Sequence changes in a minibinder against a Methylomonas koyamae protein

The target is an endonuclease domain-containing protein from Methylomonas koyamae.

Target sequence: MNKYTMQIKSFQIKPLREQLLKEQDGKCALCGFDCEVPCLDHSHFTGRIRGVICRNCNVALGRYENGCVRSGRKDRILDIAKNLSDYLLNERSEIHPVHGKKKRRKARVKNQKSPK

Starting binder: SDLEAAIRSLPIPEQIEMLEAIIVAKTAVLMALMARMDRGDGGDEEEDYRELRRLARIHRRYRRMLDRAEAQ

Predicted starting complex, target first:
């Protein structure tokens, strides 16, 4: 933890959340849309405040981190995160054989060349 | 952006810690989007893929900031 940071007291949470949201022009710091149900977010690694994010982004963040913990991959949270964008942006040219296939539907019996 | 400028104003160790936290948070959002796309919720697949790549490029920009800070 960086020793130049000060742990805030509980009564400071609401004023800091309101201040940061104003500095963010009312936008969620993570998704950039209007910040519904603002949450004062912090790093579970350092304790430092990251910004104000909307409830949906806060839930998504918890799901990712808890999913890693529950699968025994807590020590990989940062490594996965560091590699994700290059992984997603570097695609091979091969297309998997199941791509474009729809879920099977019951066969329909139709007169295919019925004139009108 | 105001956030990127604020990060750059910090000492290097603090930049690294904040960028790591931001990258983890943005990863969670990307994975939530991917999960929604996999469910096939009837959205516009082309628009969803475009949004995924846009968010991934933003995430990569912060990863490159982290790389530069770590090289200091």
């Amino acid at each position: 933890m960086n020793k130049y940071t000060m742990q805030i007291k509980s009564f400071q949470i609401k004023p800091l959340r309101e201040q940061l949201l104003k500095e963010q022009d009312g936008k969620c710091a993570l998704c950039g849309f209007d910040c519904e149900v603002p949450c004062l977010d912090h790093s579970h690694f350092t304790g430092r405040i990251r910004g104000v994010i909307c409830r949906n982004c806060n839930v998504a963040l918890g799901r990712y981190e808890n999913g890693c913990v529950r699968s025994g991959r807590k020590d990989r949270i940062l490594d996965i995160a560091k590699n994700l964008s290059d992984y997603l942006l570097n695609e091979r040219s091969e297309i998997h054989p199941v791509h474009g296939k729809k879920k099977r539907r019951k066969a329909r019996v139709k007169n295919q060349k019925s004139p009108k | 952006s105001d956030l990127e400028a604020a990060i750059r104003s910090l000492p290097i160790p603090e930049q690294i810690e904040m960028l790591e936290a931001i990258i983890v948070a943005k990863t969670a959002v990307l994975m939530a989007l991917m999960a929604r796309m996999d469910r096939g919720d009837g959205g516009d697949e082309e628009e969803d893929y475009r949004e995924l790549r846009r968010l991934a490029r933003i995430h990569r920009r912060y990863r490159r900031m982290l790389d530069r800070a770590e090289a200091q």

The structures and the effects of each change are computed predictions, not measurements.

In round one, the predicted effect of p.Glu14Thr/p.Thr27Ile/p.Arg60Ile is weaker binding than the reference, meaning the best design so far, here the starting binder. Binder Thr27, in helix 2, lies against target Tyr64, Ala81 and Leu84 and hydrogen bonds to the Ala81 backbone. Binder Arg60, in helix 3, rests on target Leu89, while binder Glu14 has no stable contact. Isoleucine at 27 adds bulk and may crowd its neighbours, but the variant cannot be placed reliably, so the cause is uncertain. The changes are dropped.

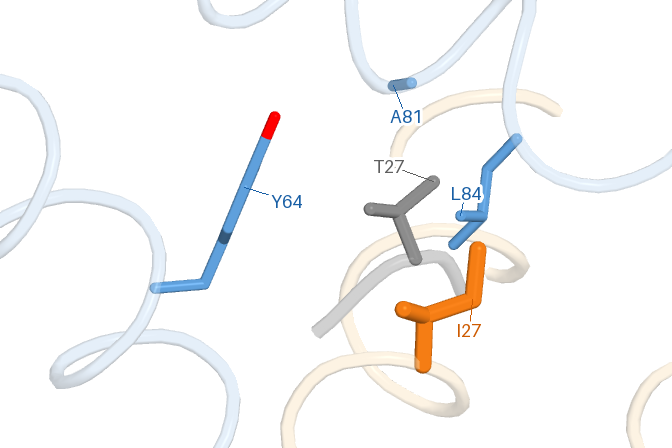
p.Thr27Ile overlaid on the earlier design's pose, with the old side chain gray, the new one orange, and target Tyr64, Ala81 and Leu84 blue. Dashes in these pictures mark polar contacts in a single prediction; the description keeps to bonds found in a majority of the models.

The binder with p.Val29Leu/p.Leu30Ile is expected to bind more avidly than the reference. In helix 2, Val29 has no consistent partner, whereas the longer leucine reaches target Leu30. The binder's own Leu30 touches target Leu84 and Leu88, and isoleucine keeps only Leu84. The new hydrophobic contact plausibly outweighs the lost one, though neither change is tested alone. Both carry forward.

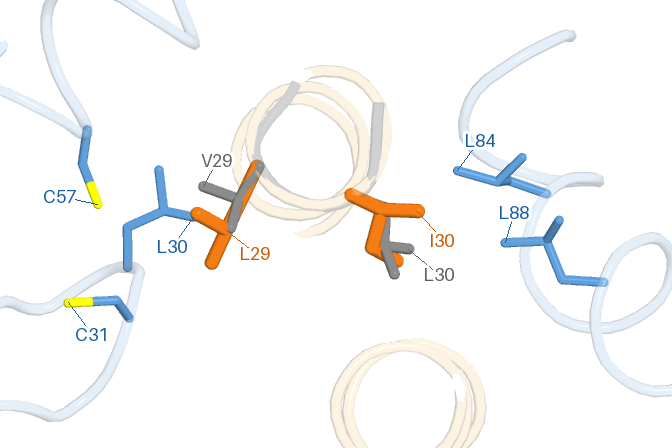
p.Val29Leu/p.Leu30Ile with target Leu30, Cys31, Cys57, Leu84 and Leu88.

With p.Ile23Val/p.Ala28Thr, the modelled interaction is severely undermined. In the reference, binder Ile23 sits on target Ala81, and binder Ala28 fits against target Leu61 and Tyr64. Valine shortens one side chain, while threonine brings a branched, polar group into what looks like a tight hydrophobic spot. Either could hurt, and no dependable binding arrangement emerges. The reference stands.

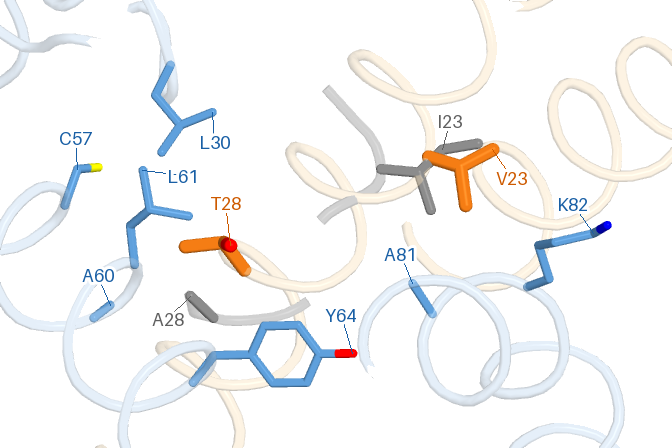
p.Ile23Val/p.Ala28Thr among target residues including Leu61, Tyr64 and Ala81.

The predicted effect of p.Leu3Gln/p.His59Ser is that binding gets stronger. Binder His59, in helix 3, hydrogen bonds to target Ser85 and the Ala81 backbone, yet serine only grazes Ser85. Position 3, in helix 1, has no stable contact either way. The contacts do not explain this gain, but they show that a design can give up hydrogen bonds and still improve. Both changes are kept.

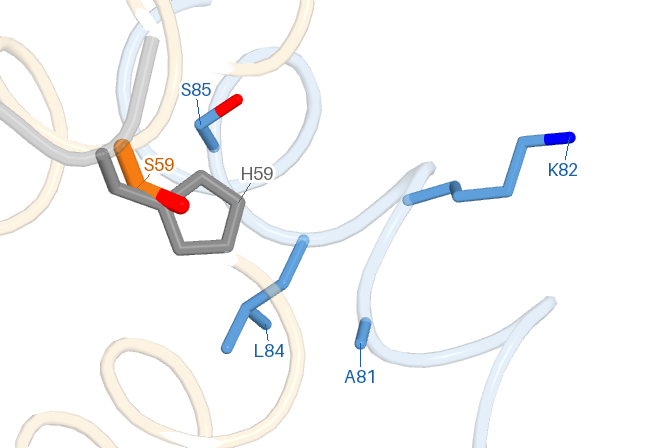
p.His59Ser with target Ala81, Lys82, Leu84 and Ser85.

In round five, the binder with p.Ile30Phe/p.Arg63Phe is expected to bind far less avidly than the reference. Binder Ile30 contacts target Leu84, and binder Arg63, in helix 3, lies along target Lys82 despite their shared positive charge. Removing that repulsion might seem helpful, but rigid aromatic rings may fit poorly at one or both sites. The variant's placement is too uncertain to tell, and it is discarded.

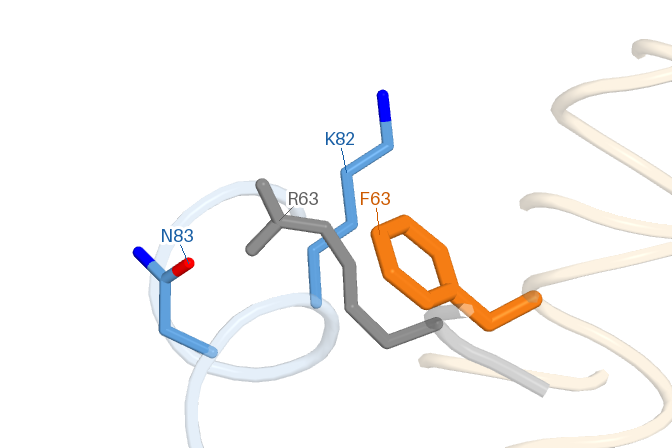
p.Arg63Phe with target Lys82 and Asn83.

Due to p.Ala28Asn alone, the computed interaction is badly undermined, leaving no trustworthy picture of the complex. Alanine's methyl group nestles against target Leu61 and Tyr64, where a larger, polar amide probably lacks both room and hydrogen bonding partners. That reading also fits the earlier threonine variant. Ala28 stays.

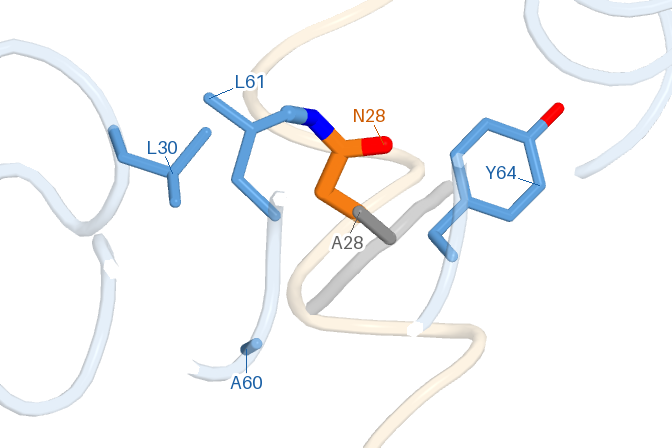
p.Ala28Asn with target Leu30, Ala60, Leu61 and Tyr64.

The expected effect of p.Ala28Asn/p.Ile30Met is that binding gets much weaker. Methionine offers a flexible replacement for the isoleucine beside target Leu84, but it does not rescue a binder with asparagine at the position facing target Leu61 and Tyr64. Again the complex is poorly defined. Since Asn28 alone is so damaging, this says little about methionine, and neither is kept.

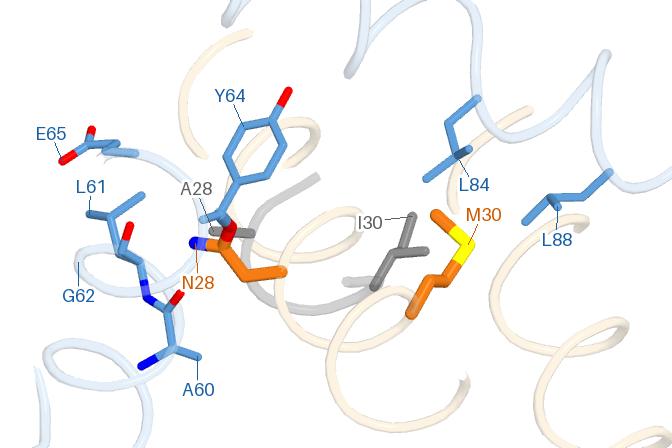
p.Ala28Asn/p.Ile30Met among target residues including Leu61, Tyr64, Leu84 and Leu88.

The binder with p.Glu45Tyr/p.Arg60Ile is predicted to bind less avidly than the reference. Both changes remove charges from helix 3. Binder Glu45 forms a salt bridge with target Lys103, while tyrosine finds no lasting partner. Binder Arg60 leans on target Leu89, whereas isoleucine meets target Ser85 and Asp86 instead, and binder Arg57 also loses Leu89. New contacts from binder Ile23 to target Lys82 and from the binder's Ala56 backbone to target Ser85 apparently do not compensate. The reference is unchanged.

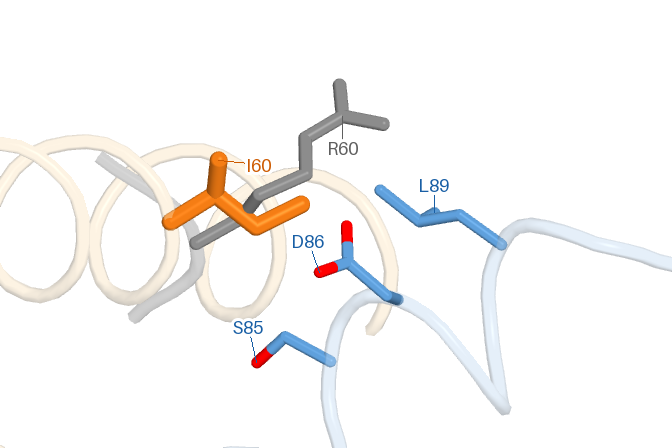
p.Arg60Ile with target Ser85, Asp86 and Leu89.

With p.Met18Gln/p.Ala25Gly, both in helix 2, the modelled interaction is reinforced. Binder Ala25 presses on target Leu30, while glycine only brushes target Leu30 and Leu61. Position 18 has no regular contact before or after. Removing a methyl group might let the helix settle more comfortably, but the contacts offer no clear explanation. The pair joins the reference.

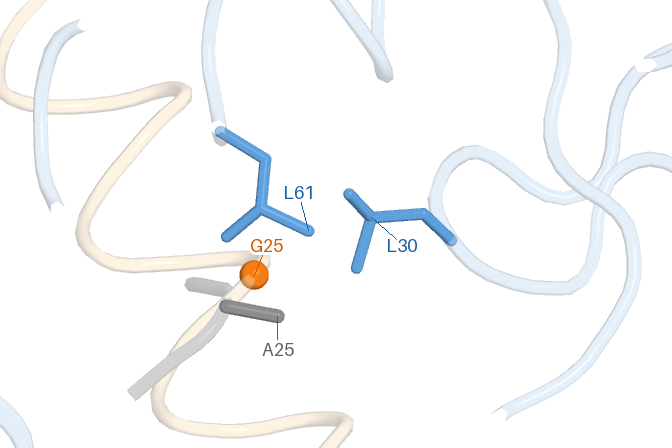
p.Ala25Gly with target Leu30 and Leu61.

In round ten, the predicted effect of p.Gln3Trp/p.Ile23Glu is weaker binding. Binder Ile23 sits against target Ala81, which glutamate hardly reaches. Tryptophan at the previously unengaged position 3 gains only a glancing touch on target Ala29. Trading hydrophobic contact for a charge at 23 is a plausible cost, although the tryptophan may contribute. Both are dropped.

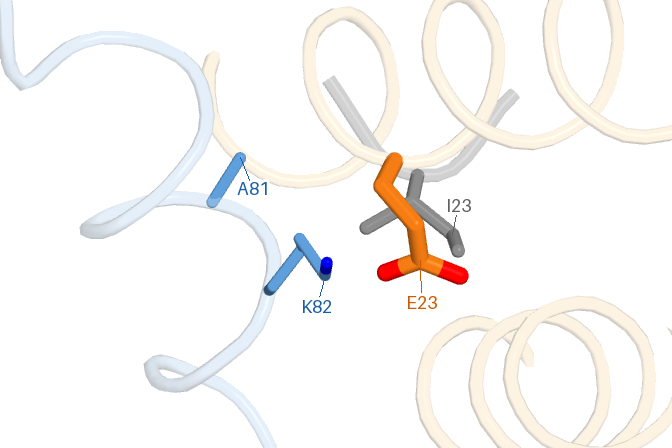
p.Ile23Glu with target Ala81 and Lys82.

The binder with p.Ile22Met is expected to bind more avidly than the reference. Isoleucine at this helix 2 position has no stable contact, but the longer, unbranched methionine just reaches Ala29 and Leu30 in a target loop. Binder Ile23 also picks up target Lys82. The gain belongs to this single change, perhaps through added reach or a small adjustment of the helix, and it carries forward.

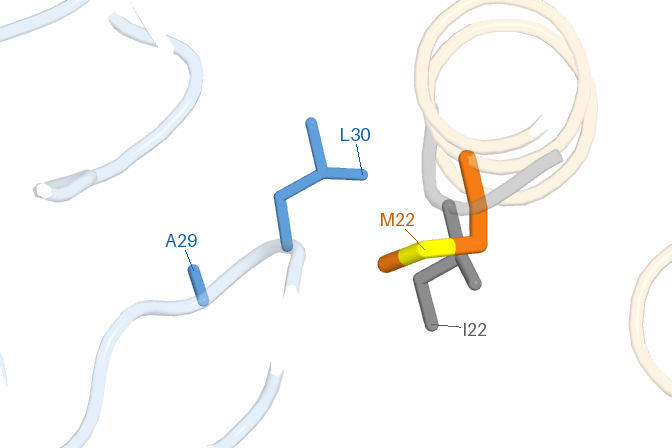
p.Ile22Met with target Ala29 and Leu30.

Due to p.Met22Gln/p.Glu45Gln/p.Tyr49Glu, the predicted interaction is reinforced. Glutamine at 22 has similar reach to methionine, and its amide turns a light touch into a hydrogen bond with the backbone of target Ala29. In helix 3, position 49 gives up tyrosine's hydrogen bond to target Glu91, and position 45 now has no steady partner with either residue. The new bond to the loop may drive the gain, but it is not isolated. All three are kept.

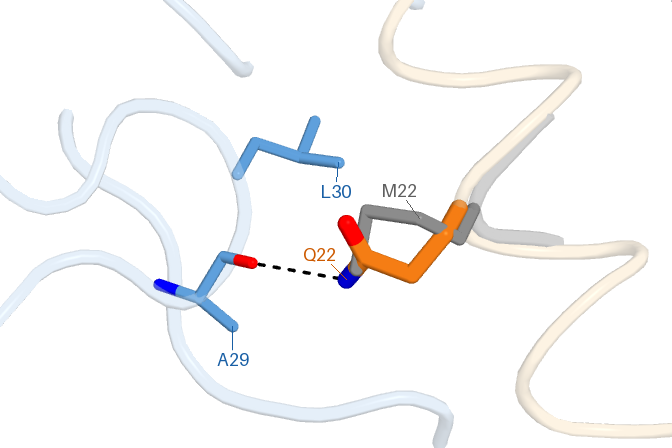
p.Met22Gln with target Ala29 and Leu30.

The computed effect of p.Glu20Val/p.Thr27Leu/p.Met31Ile, all in helix 2, is that binding gets much weaker. Valine preserves position 20's contact with target Leu78. Leucine at 27 keeps threonine's neighbours and adds target Ile80, but cannot hydrogen bond to the target Ala81 backbone. Binder Met31 spans target Tyr64 and Leu84, whereas isoleucine reaches only Tyr64. Extra bulk at 27 or shorter reach at 31 may spoil the fit, despite a new salt bridge from binder Arg60 to target Asp86. None is retained.

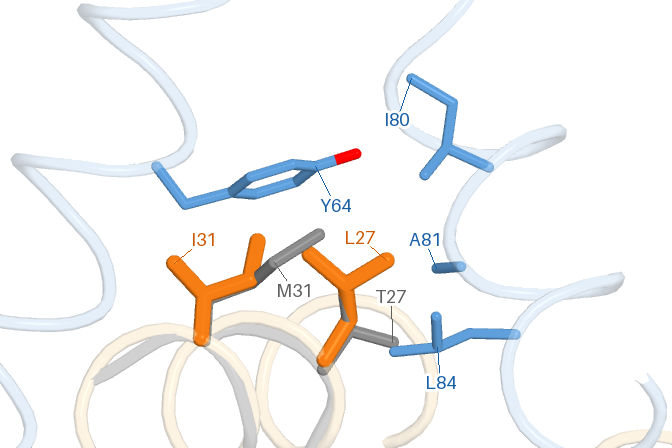
p.Thr27Leu/p.Met31Ile with target Tyr64, Ile80, Ala81 and Leu84.

The binder with p.Ile23Tyr/p.Arg57Ile is predicted to bind far less avidly than the reference. Binder Ile23 lies against target Ala81 and Lys82, where tyrosine may be too large. Binder Arg57 reaches target Leu89, which the shorter isoleucine might miss. Without a reliable structure for the variant, both ideas remain guesses. The reference stands.

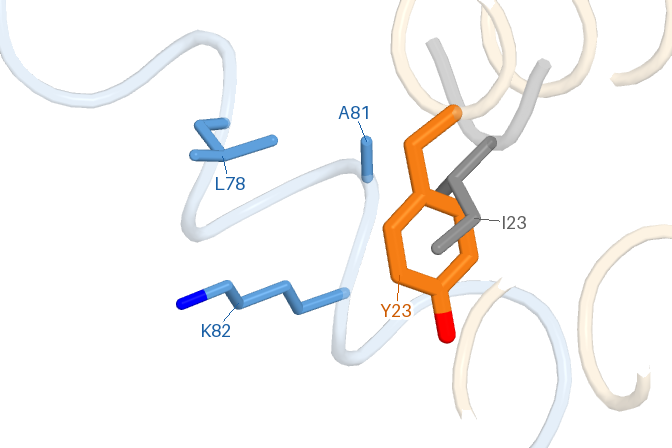
p.Ile23Tyr with target Leu78, Ala81 and Lys82.

With p.Gln22Val/p.Ala56Ile, the modelled interaction is undermined. Valine cannot make glutamine's hydrogen bond to target Ala29 and loses touch with the loop. In helix 3, isoleucine adds target Leu88 to alanine's contacts with target Ser85 and Leu89. Salt bridges appear from binder Arg64 and Glu70 to target Asp86 and Lys82, respectively, but binder Ile23 leaves Lys82 and binder Arg57 leaves Leu89. The losses seem to matter more, and both changes are dropped.

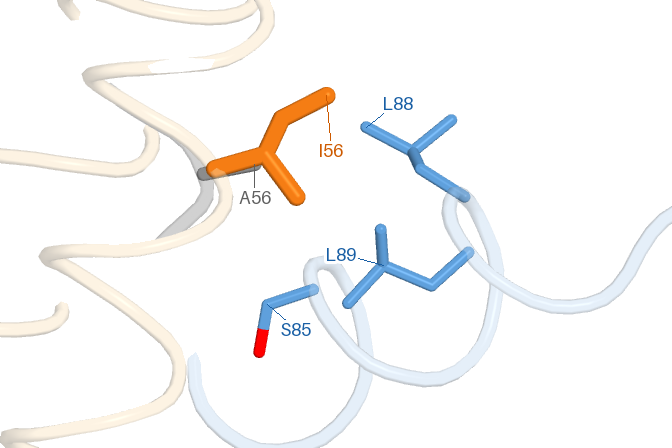
p.Ala56Ile with target Ser85, Leu88 and Leu89.

The predicted effect of p.Ile23Leu/p.Ser59Leu is that binding gets stronger. Leucine at 23 keeps target Ala81 and Lys82, while leucine at 59 replaces serine's faint contact with packing against target Leu84 and Ser85. Binder Val24 gains target Glu65, binder Ala56 trades target Ser85 for Leu88, and binder Thr27 loses its hydrogen bond to target Ala81. Better hydrophobic filling around Leu84 is a reasonable explanation, though the changes are not separated. Both are kept.

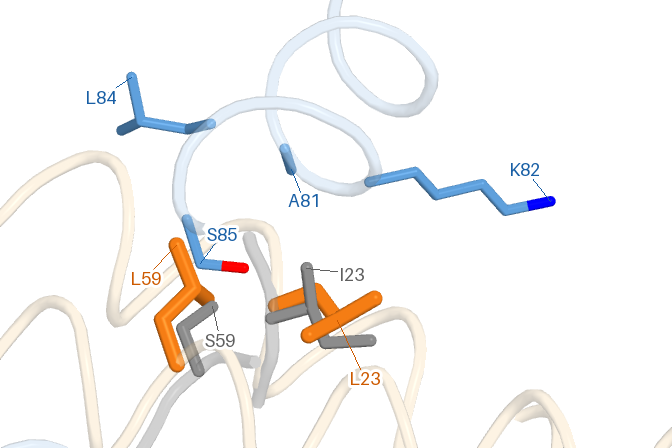
p.Ile23Leu/p.Ser59Leu with target Ala81, Lys82, Leu84 and Ser85.

That design is the best overall, with a confidently modelled interface and a large predicted improvement over the start. It carries p.Leu3Gln/p.Met18Gln/p.Ile22Gln/p.Ile23Leu/p.Ala25Gly/p.Val29Leu/p.Leu30Ile/p.Glu45Gln/p.Tyr49Glu/p.His59Leu.

Final binder: SDQEAAIRSLPIPEQIEQLEAQLVGKTALIMALMARMDRGDGGDQEEDERELRRLARILRRYRRMLDRAEAQ

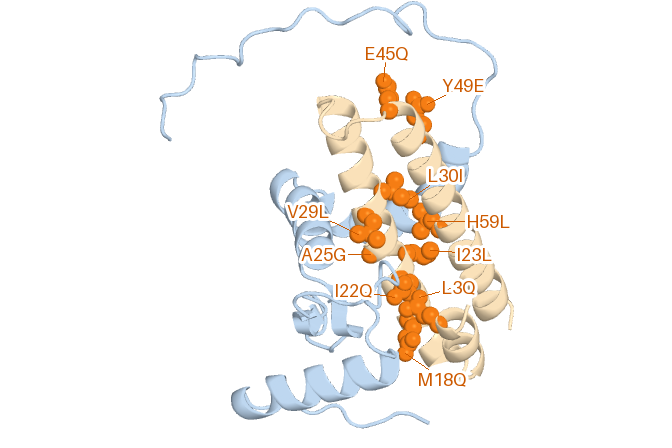
The final complex, with the target pale blue, the binder pale orange, and side chains that differ from the start as orange spheres.

The predictions favor a binder whose helix 2 fits closely against target Leu61, Tyr64, Leu78, Ala81 and Leu84. That means a medium aliphatic residue such as leucine at 23, valine at 24, compact threonine at 27, tiny alanine at 28, isoleucine at 30 and flexible methionine at 31. Toward the target's Ala29 to Cys31 loop, they favor leucine at binder position 29, glycine at 25 and a long, flexible side chain at 22, where glutamine can bond to the backbone, as binder Gln3 also does in the final model. On helix 3, they favor Ala56, Leu59 and the long side chains of Arg57 and Arg60, together covering target Leu84, Ser85, Leu88 and Leu89.

The clearest thing to avoid is a larger polar residue at binder position 28. With less certainty, because the changes come in combination, the predictions also disfavor bulkier hydrophobics at 27, a shorter, charged or aromatic residue at 23, valine at 22, phenylalanine at 30 or 63, and isoleucine at 31, 56, 57 or 60. Overall, they appear to favor a snug fit over simply adding hydrogen bonds or salt bridges.